# Fitting a minibinder to an Lrp/AsnC regulator

A proline sat in a loop of the target, its nonpolar ring right beside a negatively charged glutamate. The site around it mixed leucines and arginines with an acidic stretch of helix. The target was an Lrp/AsnC family transcriptional regulator from Ferrovibrio, and the binder was an 85-residue miniprotein.

Target sequence: MRRIPGIRDDLDRQLIALLQTDARQSTMTLAKRLGLARSTVHERIRRLERDGVIRGYIVRLGRDPFADYTQAIALLALAQRQQRSVVDRLVKLPEVRLCYTISGDCDLFILLEAPRLEDLDAVIDEIVALPGVERCRSFIVLAKKIERHGNFADSA

Starting binder: GVEDILRSYGVDPSTVELNYPNVYALRRMDWLLDIQEGVSPEYKKKLFQQFVENLIESEEDGFEVERKGRKEAKRLIAEYKKENQ

This is the structural model for those sequences.
């Protein structure tokens, strides 16, 4: 298994996984689950925070305020040496959730999200018109069947 | 961020409520104007300021204002380009 910078051992990995499930668990609960002293758990969390492995904490809402938003996938084929300029433009677009370089016939994979399909259609048209974009294949996301974040097991 | 965008167009950020729909609308309009070629900075500023006035005065949320404003801006830009040939 590849080592991640700032993660010393499997206990750090397990601690991160527990925090990703519920970051508000008490130090006592975490210590009990990991077989560690409370002070050891506190020290490990503080170190992970100091080292930038844990950058912060966010809330996950009970109802997704964006549940009605639509998503599209765009695959872009770019002119030679145009990747940086196109990506620099895409960074500024609020609809861009993800942008990856990929292998194959296209150069970029882009996940777009917007309130309505017409918003996606508009932004795709504008992306296609950017200098350096030679081809675009787009696909409307019909349903999110599986979506995972990070390296942790599914909880029941 | 969006406050810097507003200042770049000569708009006081305190005049706009910066909720998520409005932030989206402001960033989206700025992007639309930024990618336009053949439009003077002065006309882009005029279009953005008109858009912000609509955003402030509208009872609709920033998403709907952006949808209408995007179409209007594209129409006005097309007219501007025809007049400046």
């Amino acid at each position: 298994m590849r080592r991640i910078p700032g993660i010393r051992d499997d206990l750090d990995r397990q601690l991160i996984a527990l925090l990703q499930t519920d970051a508000r668990q008490s130090t006592m609960t975490l210590a009990k689950r990991l077989g560690l002293a409370r002070s050891t758990v506190h020290e490990r969390i503080r170190r992970l925070e100091r080292d930038g492995v844990i950058r912060g904490y966010i809330v996950r809402l009970g109802r997704d305020p964006f549940a009605d938003y639509t998503q599209a996938i765009a695959l872009l084929a770019l002119a030679q040496r145009q990747q940086r300029s196109v990506v620099d433009r895409l960074v500024k677009l609020p609809e861009v959730r993800l942008c990856y370089t990929i292998s194959g016939d296209c150069d970029l994979f882009i996940l777009l999200e917007a309130p309505r399909l017409e918003d996606l259609d508009a932004v795709i048209d504008e992306i296609v018109a950017l200098p350096g974009v030679e081809r675009c294949r787009s696909f409307i996301v019909l349903a999110k069947k599986i979506e995972r974040h990070g390296n942790f097991a599914d909880s029941a | 961020g969006v406050e810097d965008i507003l200042r770049s167009y000569g708009v006081d950020p305190s005049t706009v409520e910066l909720n998520y729909p409005n932030v989206y609308a402001l960033r989206r309009m700025d992007w639309l104007l930024d990618i336009q070629e053949g439009v003077s900075p002065e006309y882009k500023k005029k279009l953005f300021q008109q858009f912000v006035e609509n955003l402030i005065e509208s009872e609709e949320d920033g998403f709907e204002v952006e949808r209408k404003g995007r179409k209007e801006a594209k129409r006005l830009i097309a007219e501007y380009k025809k007049e400046n040939q």

Every structure and binding outcome described here was computed, and none was measured.

In the starting model, the binder's helix 2 lay against that proline and glutamate, the target's P94 and E95, while helix 4 met the target from P115 to E126. Each mutant was compared with the reference, meaning the best design up to that point, and its mutations were carried forward only if it became the new reference.

## Helix 2 and the proline loop

I35M, on helix 2, was predicted to be tolerated, leaving the reference unchanged. Methionine kept isoleucine's contact with the target's L130 and also reached its R89, but helix 4 lost contacts with the target's E118 and A122.

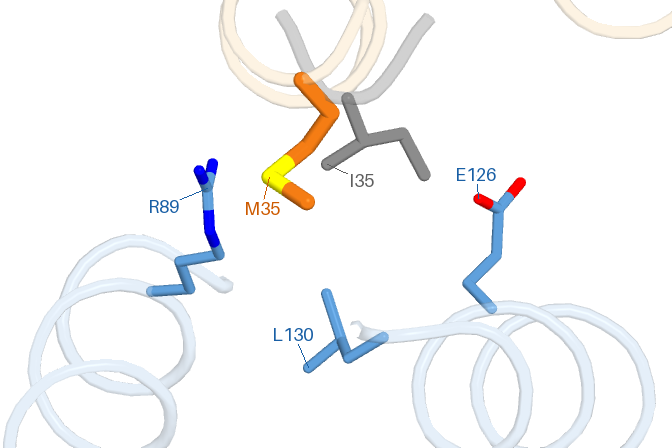
I35M beside target R89, E126 and L130, with the old side chain in gray, the new one in orange and target residues in blue. The close-ups each come from a single predicted structure, whose polar contacts are dashed; the text counts only contacts that most of the models share.

Combining R28I, D34W and R70K brought a large predicted loss. All three original residues had formed salt bridges: R28 with the target's E95 and E126, D34 with its R89, and R70 with its D119. The mutant could not be placed reliably. Removing charges from helix 2 was a plausible cause, though no single mutation could be blamed.

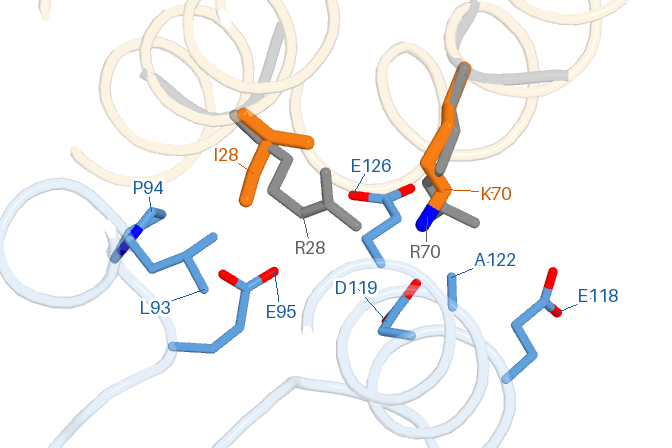
R28I and R70K overlaid on the reference pose, near target E95, D119 and E126.

Y24F came out ahead in the prediction and became the reference. Tyrosine had rested against the target's P94, E95 and P115 and hydrogen-bonded to E95. Phenylalanine, lacking the hydroxyl, kept only the packing against P94 and E95. The ring therefore seemed to be the useful part, perhaps because the hydrogen bond did not repay the cost of taking a hydroxyl out of water.

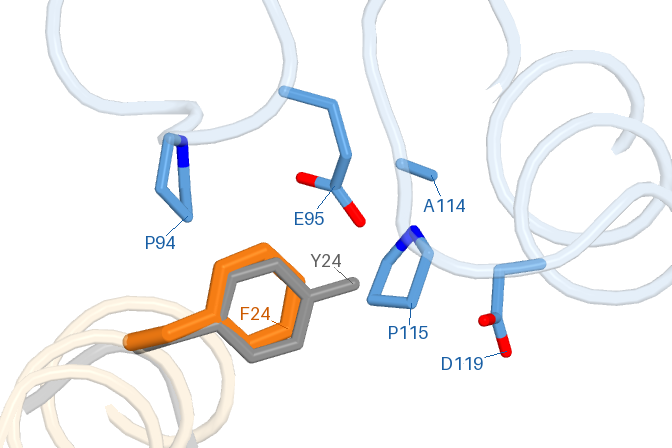
Y24F with target P94, E95 and P115.

Predicted binding was much weaker with F24Y, R28K and F63I. The restored tyrosine again hydrogen-bonded to the target's E95. Lysine kept the salt bridge to that glutamate but lost the target's L93 and E126, and isoleucine on helix 4 touched the target's P115 without reaching its Y69. These smaller side chains may have compounded the cost of undoing Y24F.

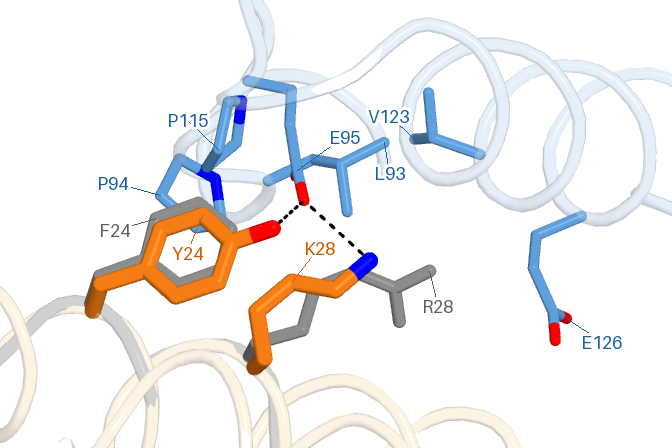
R28K and F24Y among target L93, P94, E95 and E126.

## The aromatic rings and the arginine at position 28

The mutant carrying Y20R, F24V, F63Y and E64I fell far behind in the prediction, with no dependable binding arrangement. It removed the ring at binder position 20 from the target's F66 and Y69, the ring at 24 from the proline loop, and the charge paired with the target's R116. Any of these, or the new hydroxyl at 63, could have contributed.

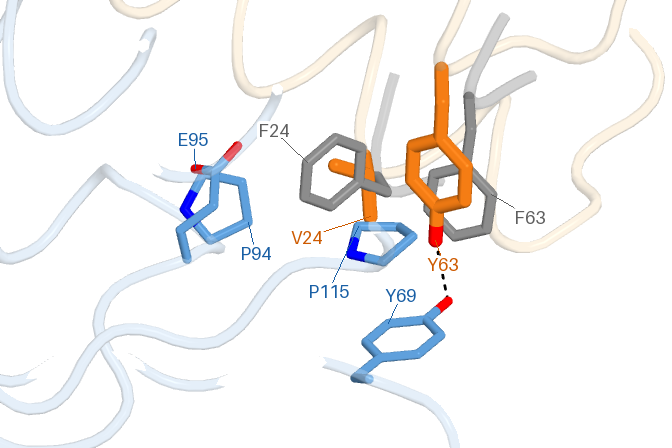
F63Y and F24V with target Y69, P94, E95 and P115.

Y20L, R28H, D34Y and K74R together were predicted to be very damaging, and the binder's position became uncertain. Histidine is shorter than arginine and mostly neutral, so it probably could not replace the salt bridges to the target's E95 and E126. D34Y also removed the charge that had met the target's R89.

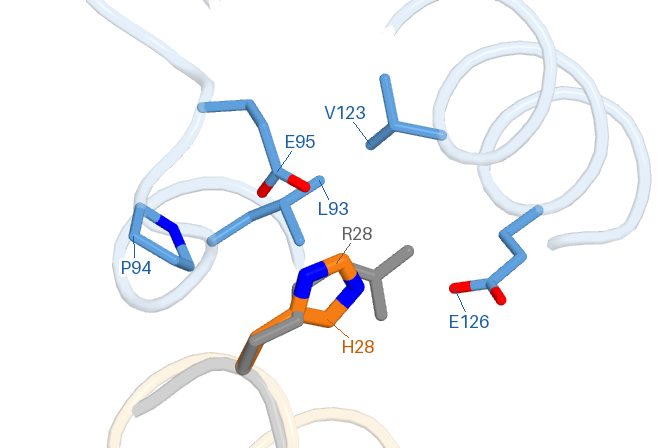
R28H overlaid on the reference pose, near target P94, E95 and E126.

F24W, E59G and K74R produced a large predicted loss that the contacts did not explain. Tryptophan still lay against the target's P94 and E95, arginine still paired with its E126, and binder loop position 59 had no lasting contact before or after.

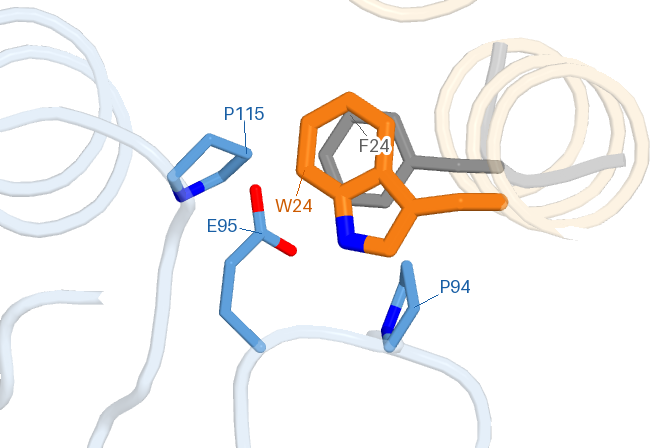
F24W beside target P94, E95 and P115.

With R28N alone, predicted binding was far weaker, and no convincing complex emerged. Arginine had run along the target's L93 and P94 and presented its positive tip to the target's E95 and E126. Short, neutral asparagine presumably lacked both the reach and the charge for that job.

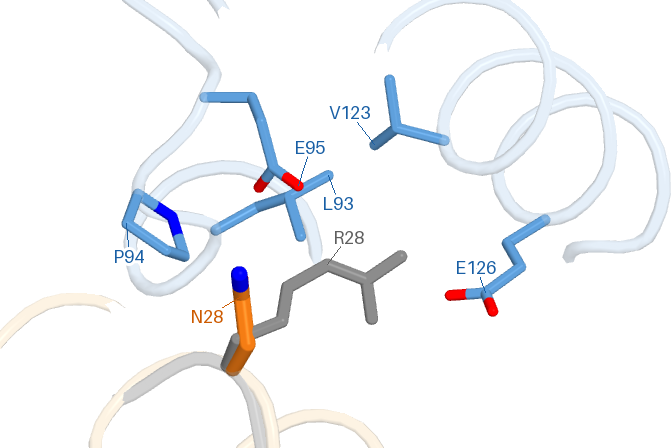
R28N overlaid on the reference pose, near target L93, P94, E95 and E126.

R27E, L32I, D34P and F63I came out far behind in the prediction, without a trustworthy placement. In the reference, R27 had touched the target's P94, L32 had grazed its E126, D34 had paired with its R89, and F63 had covered its Y69 and P115. Proline may have distorted helix 2, and the new glutamate may have been repelled by the acidic surface.

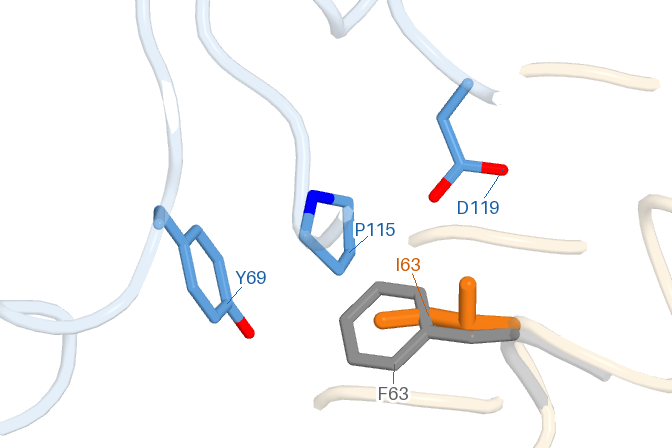
F63I overlaid on the reference pose, near target Y69, P115 and D119.

## Positions 63 and 20 by the target's aromatic residues

G1D, Y43F, Q50K and F63W gave a predicted gain, and all four entered the reference. Only position 63 was in steady contact, with tryptophan lying against the target's Y69 and P115 as phenylalanine had. Its broader ring may have covered them better, but the mutations at the binder's N terminus and in helix 3 could also have helped.

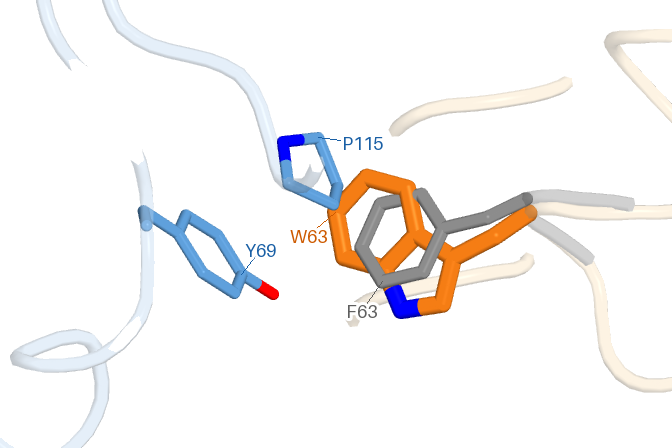
F63W with target Y69 and P115.

Y20E was predicted to be damaging. It exchanged tyrosine's packing against the target's F66 for a hydrogen bond to the target's Y69. A charged side chain was apparently a poorer partner for these aromatic residues than another ring.

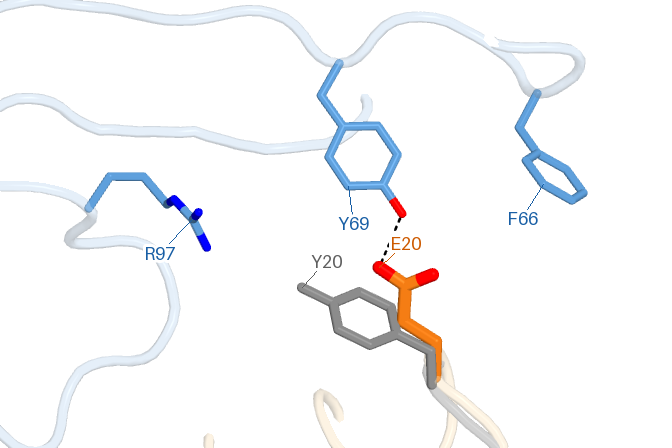
Y20E near target F66, Y69 and R97.

Predicted binding also weakened with E17D, Y20F, I35T and W63F. The binder's F20 lost the target's F66 and only brushed its Y69, while the smaller, more polar T35 lost the target's L130. Position 63 kept its partners, and position 17 still had none. Reduced nonpolar packing was a reasonable explanation for the group.

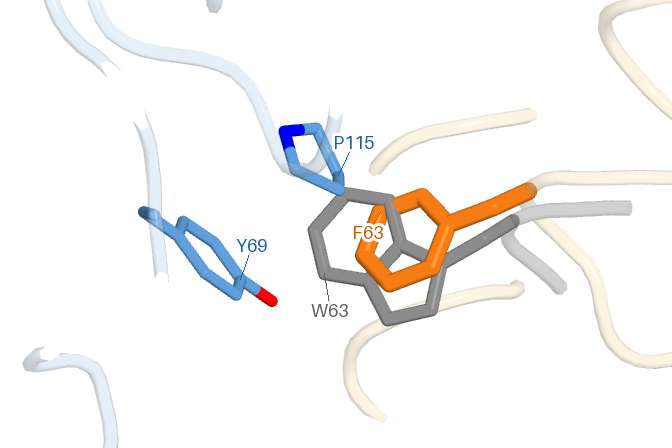
W63F beside target Y69 and P115.

## Binder loops and the charged face of helix 4

T15S made no appreciable difference to predicted binding and was not kept. Neither side chain at this binder loop position engaged the target consistently.

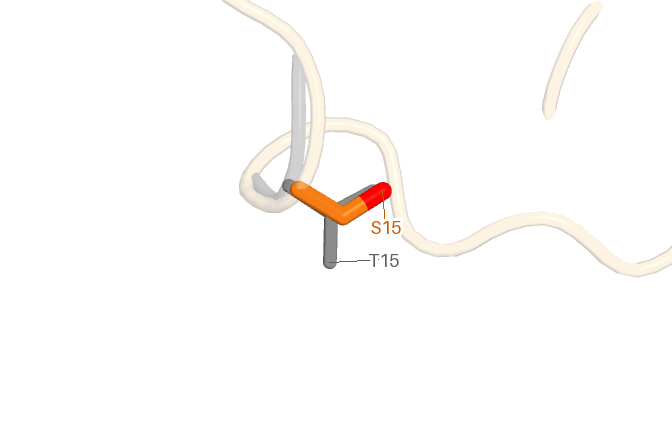
T15S, with no target residue close enough to be drawn.

A large predicted loss followed R27K, E64I, R67D and R70M, and the complex could not be modelled with confidence. The binder's E64 and R70 had only skimmed the target, whereas R67 had formed a salt bridge with the target's D119 despite lying near its positive R116. Reversing that charge may have created repulsion, although this was not tested alone.

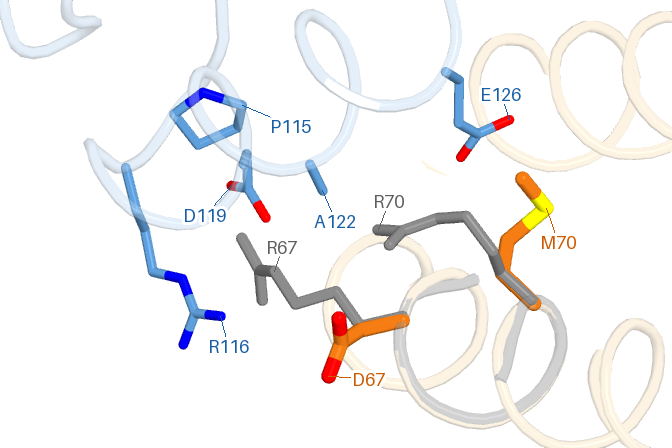
R67D and R70M overlaid on the reference pose, near target R116, D119, A122 and E126.

E37D came out level in the prediction, so the reference stayed. The shorter acid preserved this binder loop's salt bridge to the target's R89, suggesting that either length would serve.

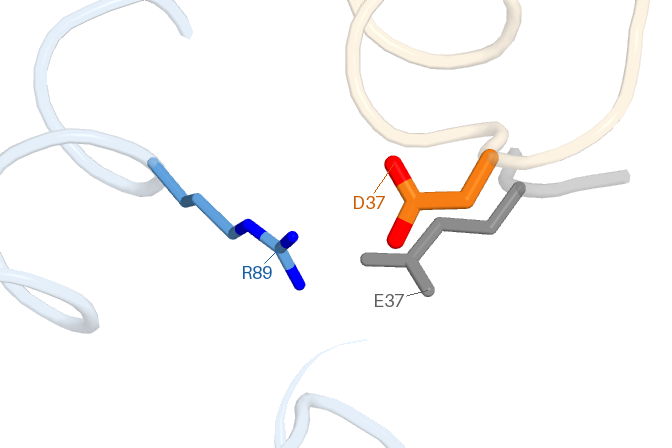
E37D beside target R89.

## Along helix 2 and its neighbouring helices

Y20V, R28P and W31M were predicted to be severely damaging, leaving no reliable placement. The binder's W31 had nestled among the target's K92, L93, E126 and L130 and hydrogen-bonded to the backbone of its R89. Methionine has neither that broad ring nor its NH donor. The mutant also lost the ring at 20 and replaced R28 with a helix-breaking proline, so several causes were possible.

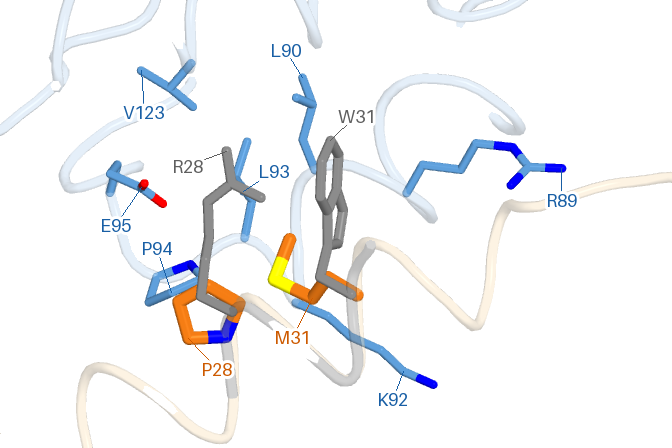
R28P and W31M overlaid on the reference pose, near target R89, K92, L93, P94 and E95.

P21S, F48Y and E66M were predicted to be advantageous and joined the reference. None of these positions held a steady target contact before or after. Elsewhere, the binder's W63 gained packing against the target's A114 and D119, while R28 gave up its salt bridge to the target's E126. The benefit may have been indirect, through a shift in the helices or less negative charge near an acidic surface.

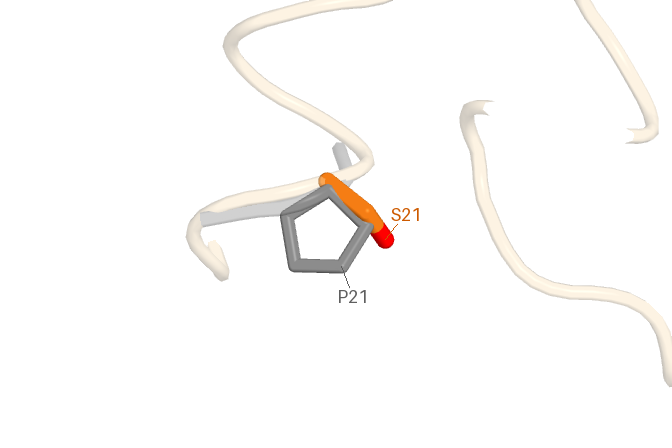
P21S, with no target residue near enough to be shown.

R28Y made predicted binding much weaker. Tyrosine touched the target's L93 and E95 but lost the packing against its P94 and the salt bridge to E95. The binder's W31 also lost the target's L130, and W63 lost the target's A114 and D119. New contacts from the binder's L32 and R70 evidently did not compensate, suggesting that a neutral ring could not stand in for arginine.

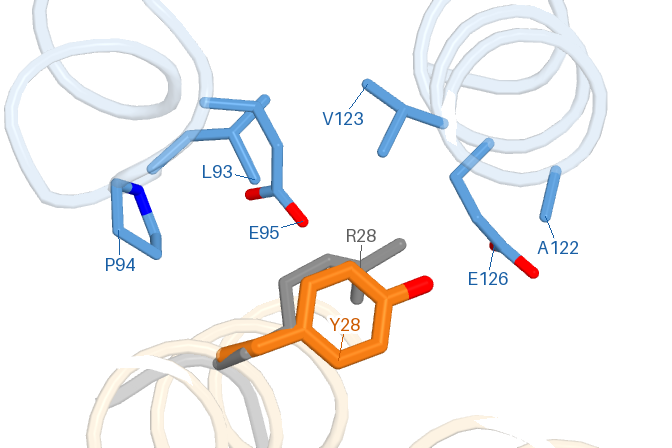
R28Y among target L93, P94, E95 and E126.

## The interface as a whole

The best design carried G1D, P21S, Y24F, Y43F, F48Y, Q50K, F63W and E66M. Its interface was modelled with confidence, and it came out far ahead of the starting binder in the prediction.

Final binder: DVEDILRSYGVDPSTVELNYSNVFALRRMDWLLDIQEGVSPEFKKKLYQKFVENLIESEEDGWEVMRKGRKEAKRLIAEYKKENQ

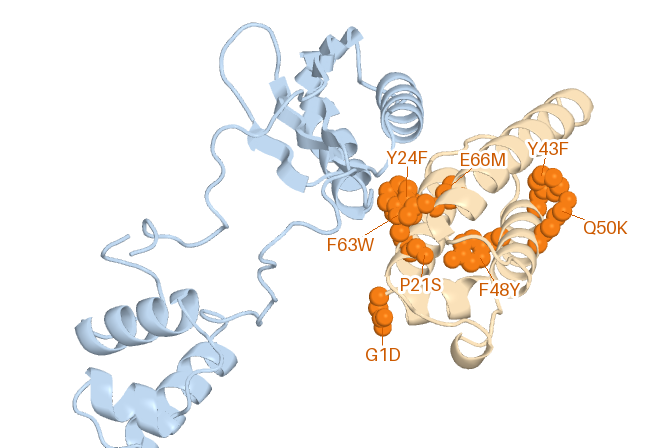
The whole final complex, with the target in pale blue, the binder in pale orange and side chains that differ from the start as orange spheres.

On helix 2, the predictions favored phenylalanine at 24 and arginine at 28, both against the target's P94, with the arginine's charge meeting the target's E95. These preferences had the clearest support, because single mutations tested them. An aromatic tyrosine at 20 likewise fared better than glutamate. Tryptophan at 31 supplied broad packing and a hydrogen bond to the target's backbone, though it was never changed alone, and position 35 accepted either isoleucine or methionine against the target's L130.

On helix 4, the favored design placed tryptophan at 63 by the target's Y69 and P115 and matched the surrounding charges: E64 met the target's R116, R67 its D119, and R70 and K74 its E126. That evidence came from modelled contacts and combined mutations, so it was less direct. The predictions argued most strongly against replacing R28, and more tentatively against stripping rings from the interface, reversing the charge at 67 or putting proline into the middle of helix 2.